# Minibinder variants against a TetR family regulator

A tryptophan marks this site on a bacterial TetR family transcriptional regulator. It lies at the end of a row of methionines, on a helical surface bordered by histidines, acidic side chains and lysines.

Target sequence: MTRGRPRNFDKTQALDTALHLFWRHGYEGTSIALLAEAIGVKAPSLYAAFGNKEDLFLQAIERYAEVNGHIYHDALQKETVHEVVESILAGEVELITRRGSPNGCLMIQGALVTSPESEKICKMMAKMRGMAEGWIAKRFERAKQEGDLPPDCDPKSLACYLMTINSGLAVQAKSGASKKQLLKVVDLILKSWPEPGKKIPSTVRQAS

Starting minibinder, 77 residues: GLTEEELRGEARRFLILAVVRVSRLETMRESAESEESVEEYERHRRDFIRLFNRKYRELPPYSNREIFDDLERNLMA

Computed backbone of the complex, before any changes:
Amino acid sequence: MTRGRPRNFDKTQALDTALHLFWRHGYEGTSIALLAEAIGVKAPSLYAAFGNKEDLFLQAIERYAEVNGHIYHDALQKETVHEVVESILAGEVELITRRGSPNGCLMIQGALVTSPESEKICKMMAKMRGMAEGWIAKRFERAKQEGDLPPDCDPKSLACYLMTINSGLAVQAKSGASKKQLLKVVDLILKSWPEPGKKIPSTVRQAS
Amino acid sequence: GLTEEELRGEARRFLILAVVRVSRLETMRESAESEESVEEYERHRRDFIRLFNRKYRELPPYSNREIFDDLERNLMA
């Protein structure tokens, strides 16, 4: 309990504790009192070290992204769309079912529910998800031009589809779905993904 | 110096930081209505522009140039 002065306690360990609480309970579900108790300090010490709750949450998001952000970053550099999609989906399933961490995805569940106090945080999180979707769409546009996607596909719709699948996987993991169950979903999605040189069947709607 | 692998890792970490900071700055700009909130936004923006410009020149984007350019456009807007 006694770690010396607030500015001298282990900020890295404290930030990791806060990160796990925000991941498990969301921004709205994590009070300053809960944070102070879990970290083992009083609220003034939290404010001195991290700023207000919003500032602490943003630092936790940066920490989360630092550890896990490689999934999208590395996937977008793959040579083929199949590899891009496989890398994103498999990486997401590993992340949202990882032992030792809360189930689900902080980037989805951390600030989904809004209140007047959390409106700015929710908007920021939605912008981050929208940026990732936009980069995937641009990657699919390039793939279409290269002949790695059907000439009649809509890259923006495919990017939205992929992000919809990822969000659903995370919700299922939070609800208790196992890694094995979710990998079966990934297999189904990969089998149905639009292939180069083929038109999207007019009688079968892609999960648009 | 750093090895190529270490430089790729540092560039990746900075890219991820930049996504978070640009997203925060956009939200602050959109909600800034008081003189105080505008001043807070401008201070954070100036601080991050200095960091971004240094890192953008120092770190190779390693096939992420388009993402860095998009972030730069949002930041300088």

The binder's first helix made most of the starting contacts, while a loop and helix 3 met the target around H73, Q77 and W135. All structures and binding changes here are computational predictions, not observations. Each variant was compared with the parent sequence, the best design up to that point, and its edits were carried forward only if it ranked higher.

## S23G and I67L

Binder S23, in helix 1, rested against target M128, and I67, in helix 3, against target W135. This variant was predicted to bind far worse. It could not be placed reliably on the target. Glycine may have destabilized the helix, but I67L could share the blame.

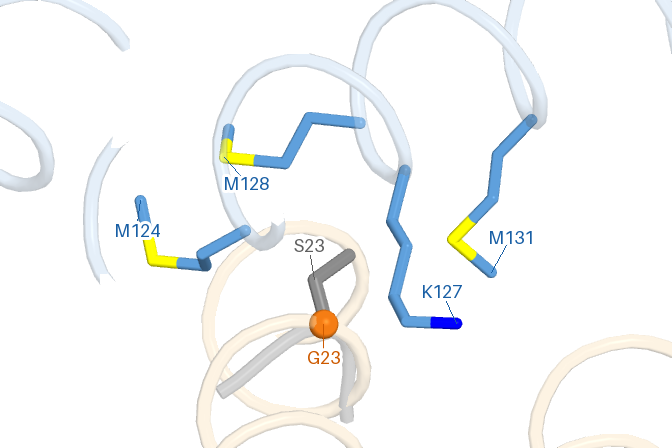
S23G laid onto the parent's pose, with the old side chain gray, the new residue orange and target M124, K127, M128 and M131 blue. Dashes in these pictures mark polar contacts in a single prediction; the discussion ignores those that don't recur across predictions.

## R12N and R24K

In helix 1, R12 paired with target D74 and touched H70 and H73, while R24 paired with target D55 and touched L58 and M124. Predicted binding was on par with the parent sequence. N12 only grazed the histidines, and K24 kept just target M124. Both salt bridges were gone, suggesting that neither contributed much.

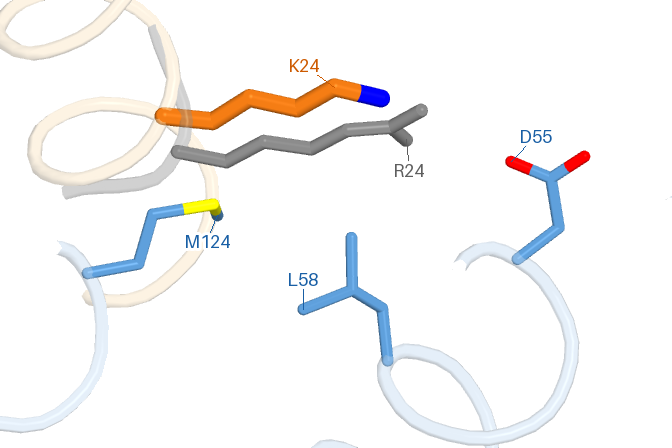
R24K beside target D55, L58 and M124.

## R24P and D70A

These edits replaced binder R24, the partner of target D55, and D70 in helix 3, the partner of target K138. Modelled binding was severely impaired, with no dependable placement. Since lysine had been tolerated at position 24 without the salt bridge, the likelier cause was proline disrupting helix 1, though D70A was not tested alone.

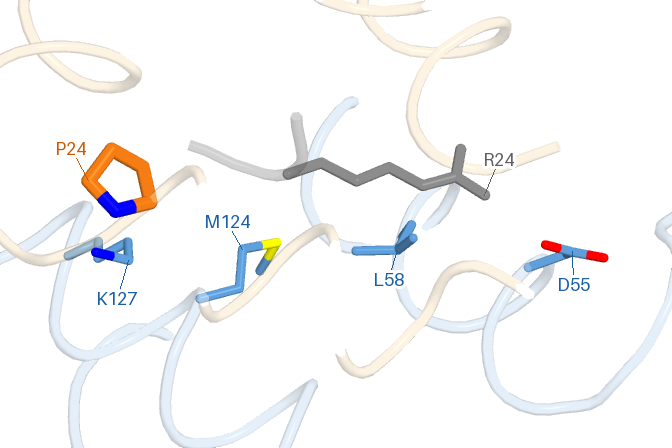
R24P laid onto the parent's pose, near target D55, L58, M124 and K127.

## T27Q

Binder T27, in helix 1, touched target K120. With glutamine there, computed binding worsened sharply. The complex was too uncertain to read contacts from, but a longer polar side chain may fit poorly here.

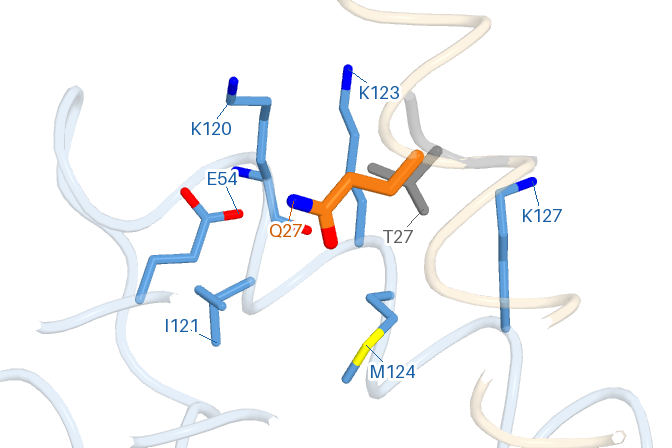
T27Q laid onto the parent's pose, among target K120, K123, M124 and K127.

## S23T and N74S

Binder S23 lay against target M128, and N74, in helix 3, only brushed target M131. The predicted verdict was a weaker binder, whose position was unresolved. Threonine's branch might crowd the methionines, although the two edits cannot be separated.

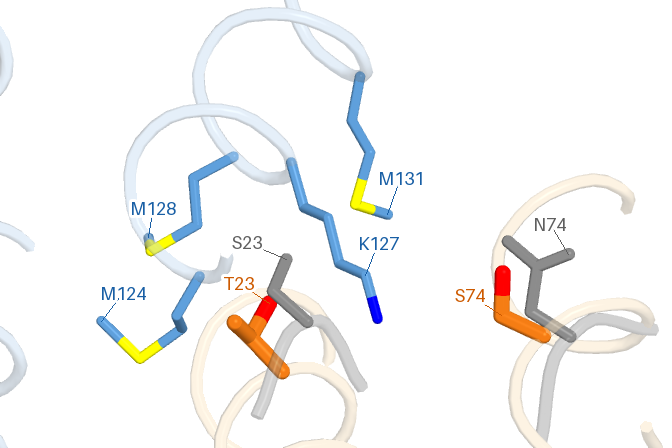
S23T and N74S with target M124, K127, M128 and M131.

## R12V and L15H

Binder R12 and L15, both in helix 1, shared target H73, and R12 also reached target H70 and D74. The variant was predicted to bind worse, and no trustworthy complex emerged. Because R12 had been replaced before without evident cost, I suspect the loss of leucine's nonpolar contact, without excluding an effect of valine.

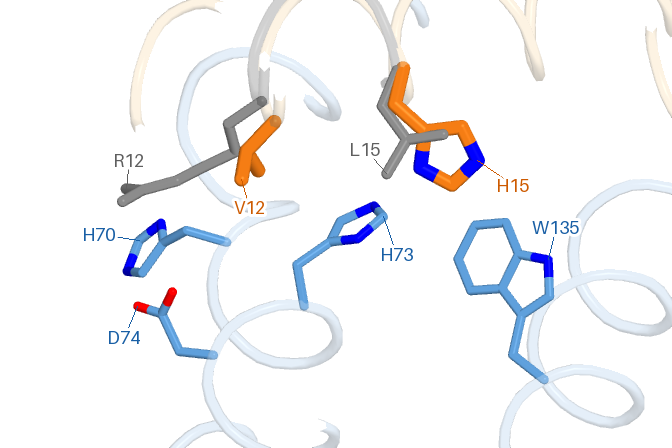
R12V and L15H with target H70, H73, D74 and W135.

## V20A and E30R

Along helix 1, V20 nestled among target I61, E62 and M128, and E30 formed a salt bridge with target K127. Binding was computed to be much looser than for the parent sequence. The geometry was uncertain, but alanine could have left a cavity, and arginine could have repelled the lysine.

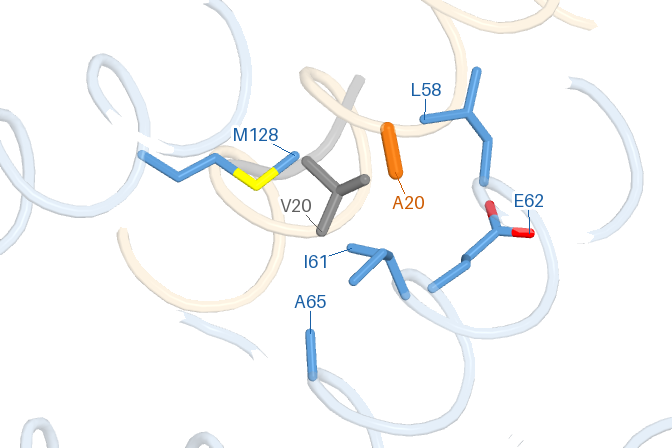
V20A among target L58, I61, E62, A65 and M128.

## I16V and D70Y

Binder I16, in helix 1, sat on target A65 and G69, while D70 paired with target K138. Predicted binding was impaired. With no reliable arrangement to inspect, I cannot distinguish the trimmed side chain from the lost charge pair or added ring as the cause.

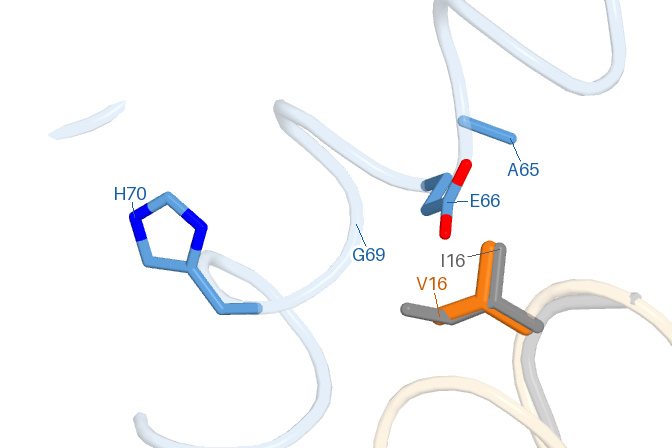
I16V facing target A65, E66, G69 and H70.

## T27V

This edit exchanged the hydroxyl of binder T27, which touched target K120, for a methyl group. Modelled binding improved, and the variant became the parent sequence. V27 contacted target K120, K123, M124 and K127. The methionine and the lysines' hydrocarbon stems probably form a small nonpolar hollow, which would also explain glutamine's poor showing.

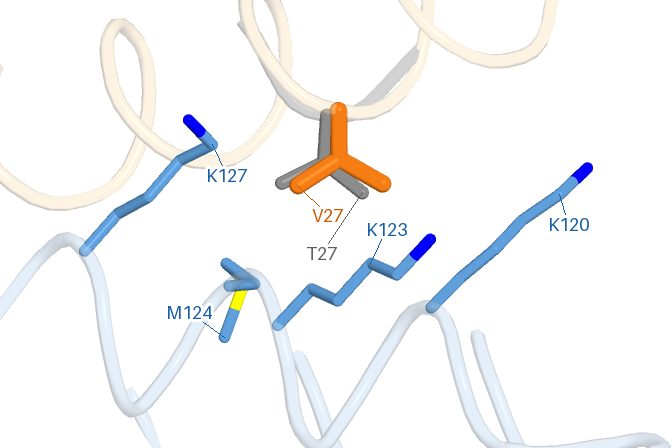
T27V among target K120, K123, M124 and K127.

## I16G and S63G

In the new parent sequence, I16 touched target A65, E66 and G69, and loop residue S63 hydrogen-bonded to target H73. The prediction was a far better binder, and both edits were kept.

The glycines themselves made little contact. However, the binder's Y62 backbone and N64 gained hydrogen bonds to target Q77, and I67 reached target H73. Removing bulk at 16 may have let the binder settle differently, or glycine at 63 may have freed the loop; neither edit can be credited alone.

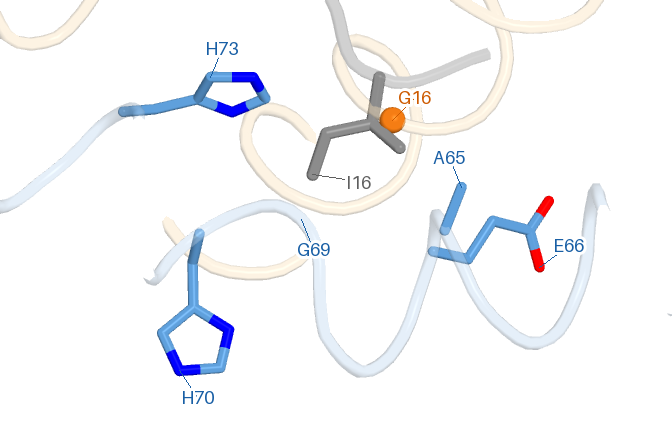
I16G facing target A65, E66, G69, H70 and H73.

## E66K and L71V

In helix 3, binder E66 had no persistent target contact, and L71 only skimmed target M131 and W135. This variant was predicted to bind much worse. K66 lay marginally against target K138, V71 made no lasting contact, and the links from binder R12 to target H70 and binder Y62 to target Q77 disappeared. These modest changes hardly explain so large a drop, though repulsion from target K138 and R142 is plausible.

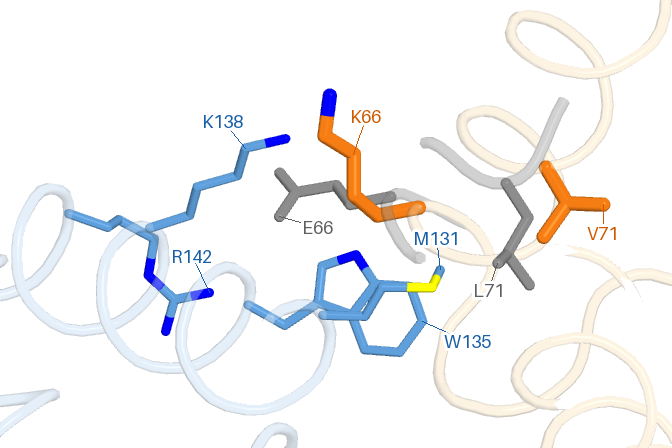
E66K and L71V with target M131, W135, K138 and R142.

## N64Y

Binder N64, in the loop, hydrogen-bonded to target Q77. Computed binding came out level with the parent sequence. The tyrosine lay against target H73 and Q77 and hydrogen-bonded to D74, apparently an even trade, so N64 stayed.

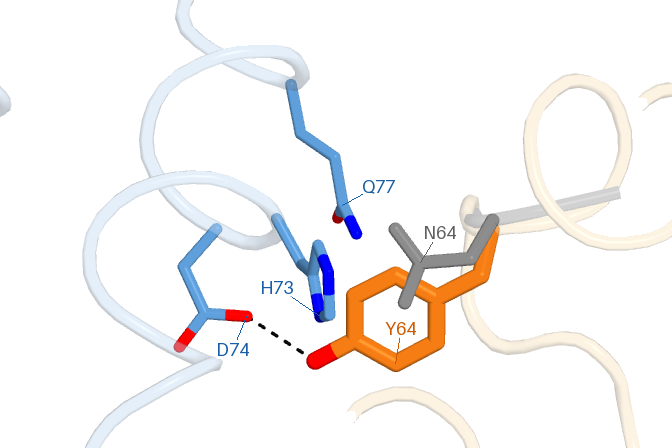
N64Y beside target H73, D74 and Q77.

## S23A and P60S

Binder S23 now only grazed target M124, K127, M128 and M131, and P60, in helix 2, had no regular partner on the target. Predicted binding was improved, and this became the parent sequence.

A23 settled against target M128, while S60 stayed out of contact. Binder N64 switched its hydrogen bond from target Q77 to the H73 backbone, and binder Y62 lost its bond to Q77. Alanine is small, nonpolar and favors helices, which could explain why it fared better than glycine or threonine, although each came with a second edit.

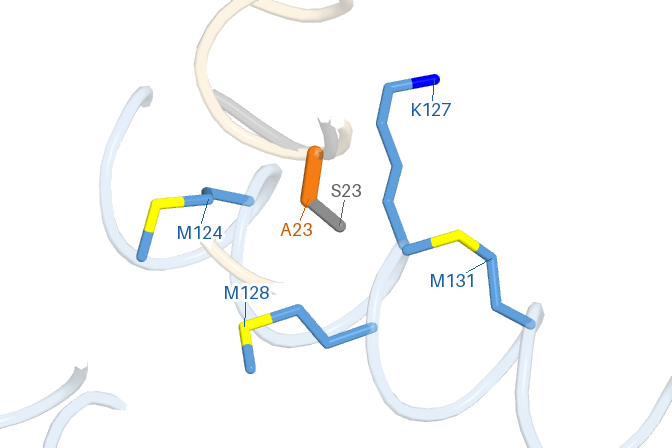
S23A beside target M124, K127, M128 and M131.

## E26Q and E42R

Binder E26, in helix 1, formed a salt bridge with target K127, whereas E42, in helix 2, made no sustained contact. Modelled binding held. Q26 still leaned on the lysine and R42 found no partner. The bridge seemed dispensable, perhaps because binder E30 also paired with that lysine.

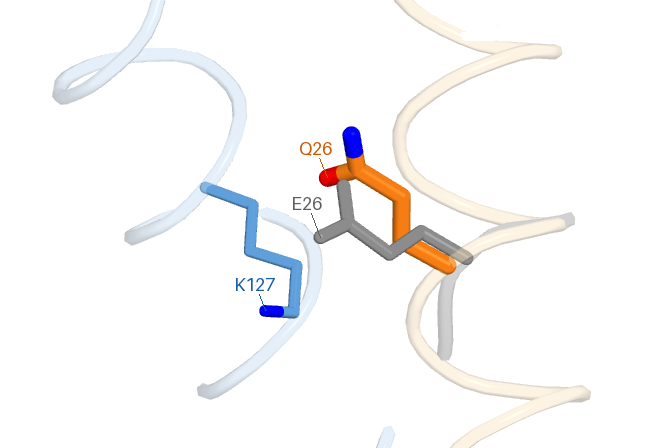
E26Q beside target K127.

## L15V and L17S

In helix 1, L15 touched target H73 and L17 touched target E66. The computed verdict was an equivalent binder. V15 kept the histidine contact, and S17 stayed against target E66 while hydrogen-bonding to E62, which may have offset the lost nonpolar surface.

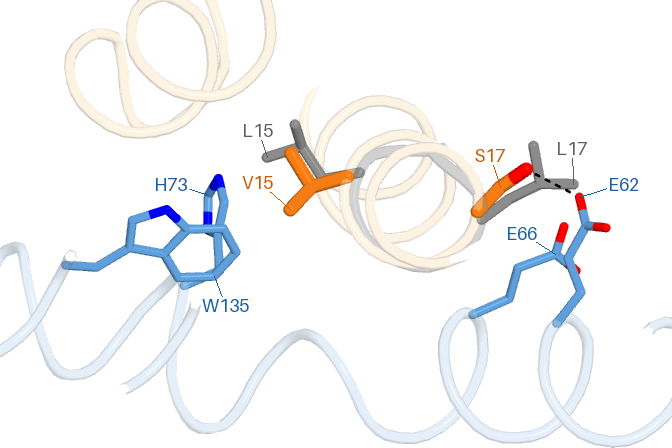
L17S and L15V with target E62, E66, H73 and W135.

## V20I and E26K

Binder V20 sat among target I61, E62 and M128, and E26 paired with target K127. The variant was predicted to bind less well. I20 additionally reached target A65, while K26 lay against K127 without a salt bridge. Since neutral glutamine had been tolerated, like-charge repulsion is a reasonable suspect, as is crowding by isoleucine.

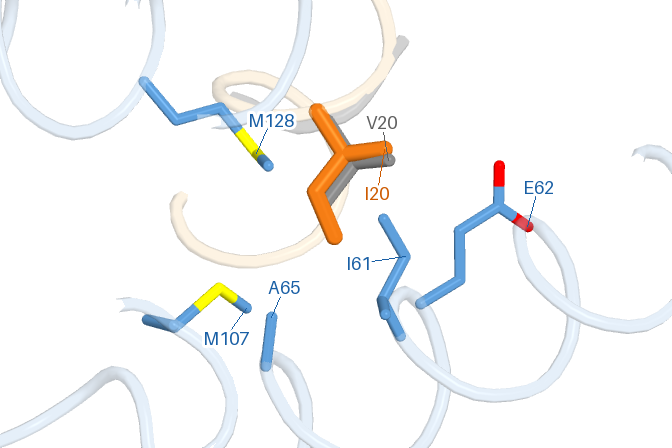
V20I among target I61, E62, A65, M107 and M128.

## G16I and V20I

Binder G16 lightly brushed target A65, E66 and H73, and V20 contacted target I61, E62 and M128. Binding was expected to be looser than for the parent sequence. I16 met target A65 and I20 kept valine's partners. Binder R12, L15 and L17 lost packing against target D74, H73 and E66, respectively, despite gains elsewhere at target M131 and D55. The added bulk probably shifted helix 1, though either isoleucine could be responsible.

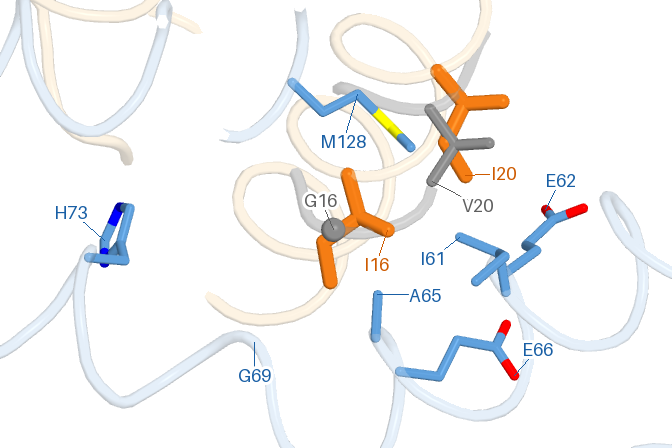
V20I and G16I with target I61, E62, A65, E66, G69, H73 and M128.

## The final design and what the target favors

The best design carried I16G, S23A, T27V, P60S and S63G, and was predicted to bind far better than the start, with a confidently modelled interface.

Final sequence: GLTEEELRGEARRFLGLAVVRVARLEVMRESAESEESVEEYERHRRDFIRLFNRKYRELSPYGNREIFDDLERNLMA

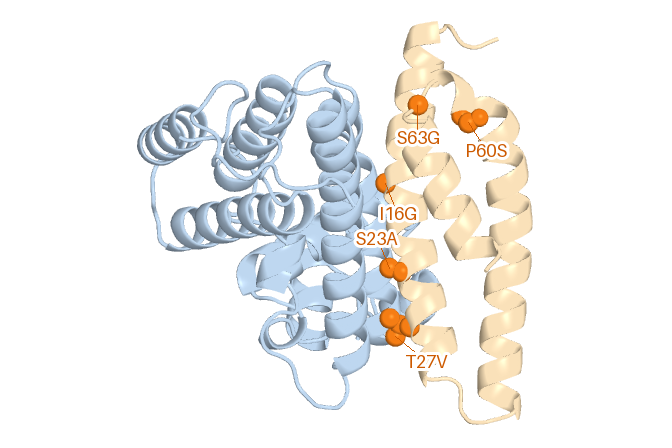
The final complex, with the target pale blue, the binder pale orange and side chains that differ from the start as orange spheres.

The predictions favor compact nonpolar side chains along binder helix 1: V19 against target M128 and W135, V20 against I61 and M128, A23 against M128, and V27 between M124 and the lysines. Of these, only V27 was supported by an isolated edit. They also favor glycines at binder 16 and 63, taken together, with I67 spanning target H73 and W135 and a hydrogen-bonding side chain at binder 64.

Around that core, the final model paired binder R12 and R21 with target D74 and E62, binder E26 and E30 with target K127, and binder E66 with target R142. Binder positions 12, 15, 17, 24 and 26 each accepted a substitution. Judging mostly from paired edits, the predictions argue against proline at binder 24, glycine or threonine at 23, resizing V20, a long polar residue at 27, and positive charges at 26, 30 or 66, which face the target's basic side chains.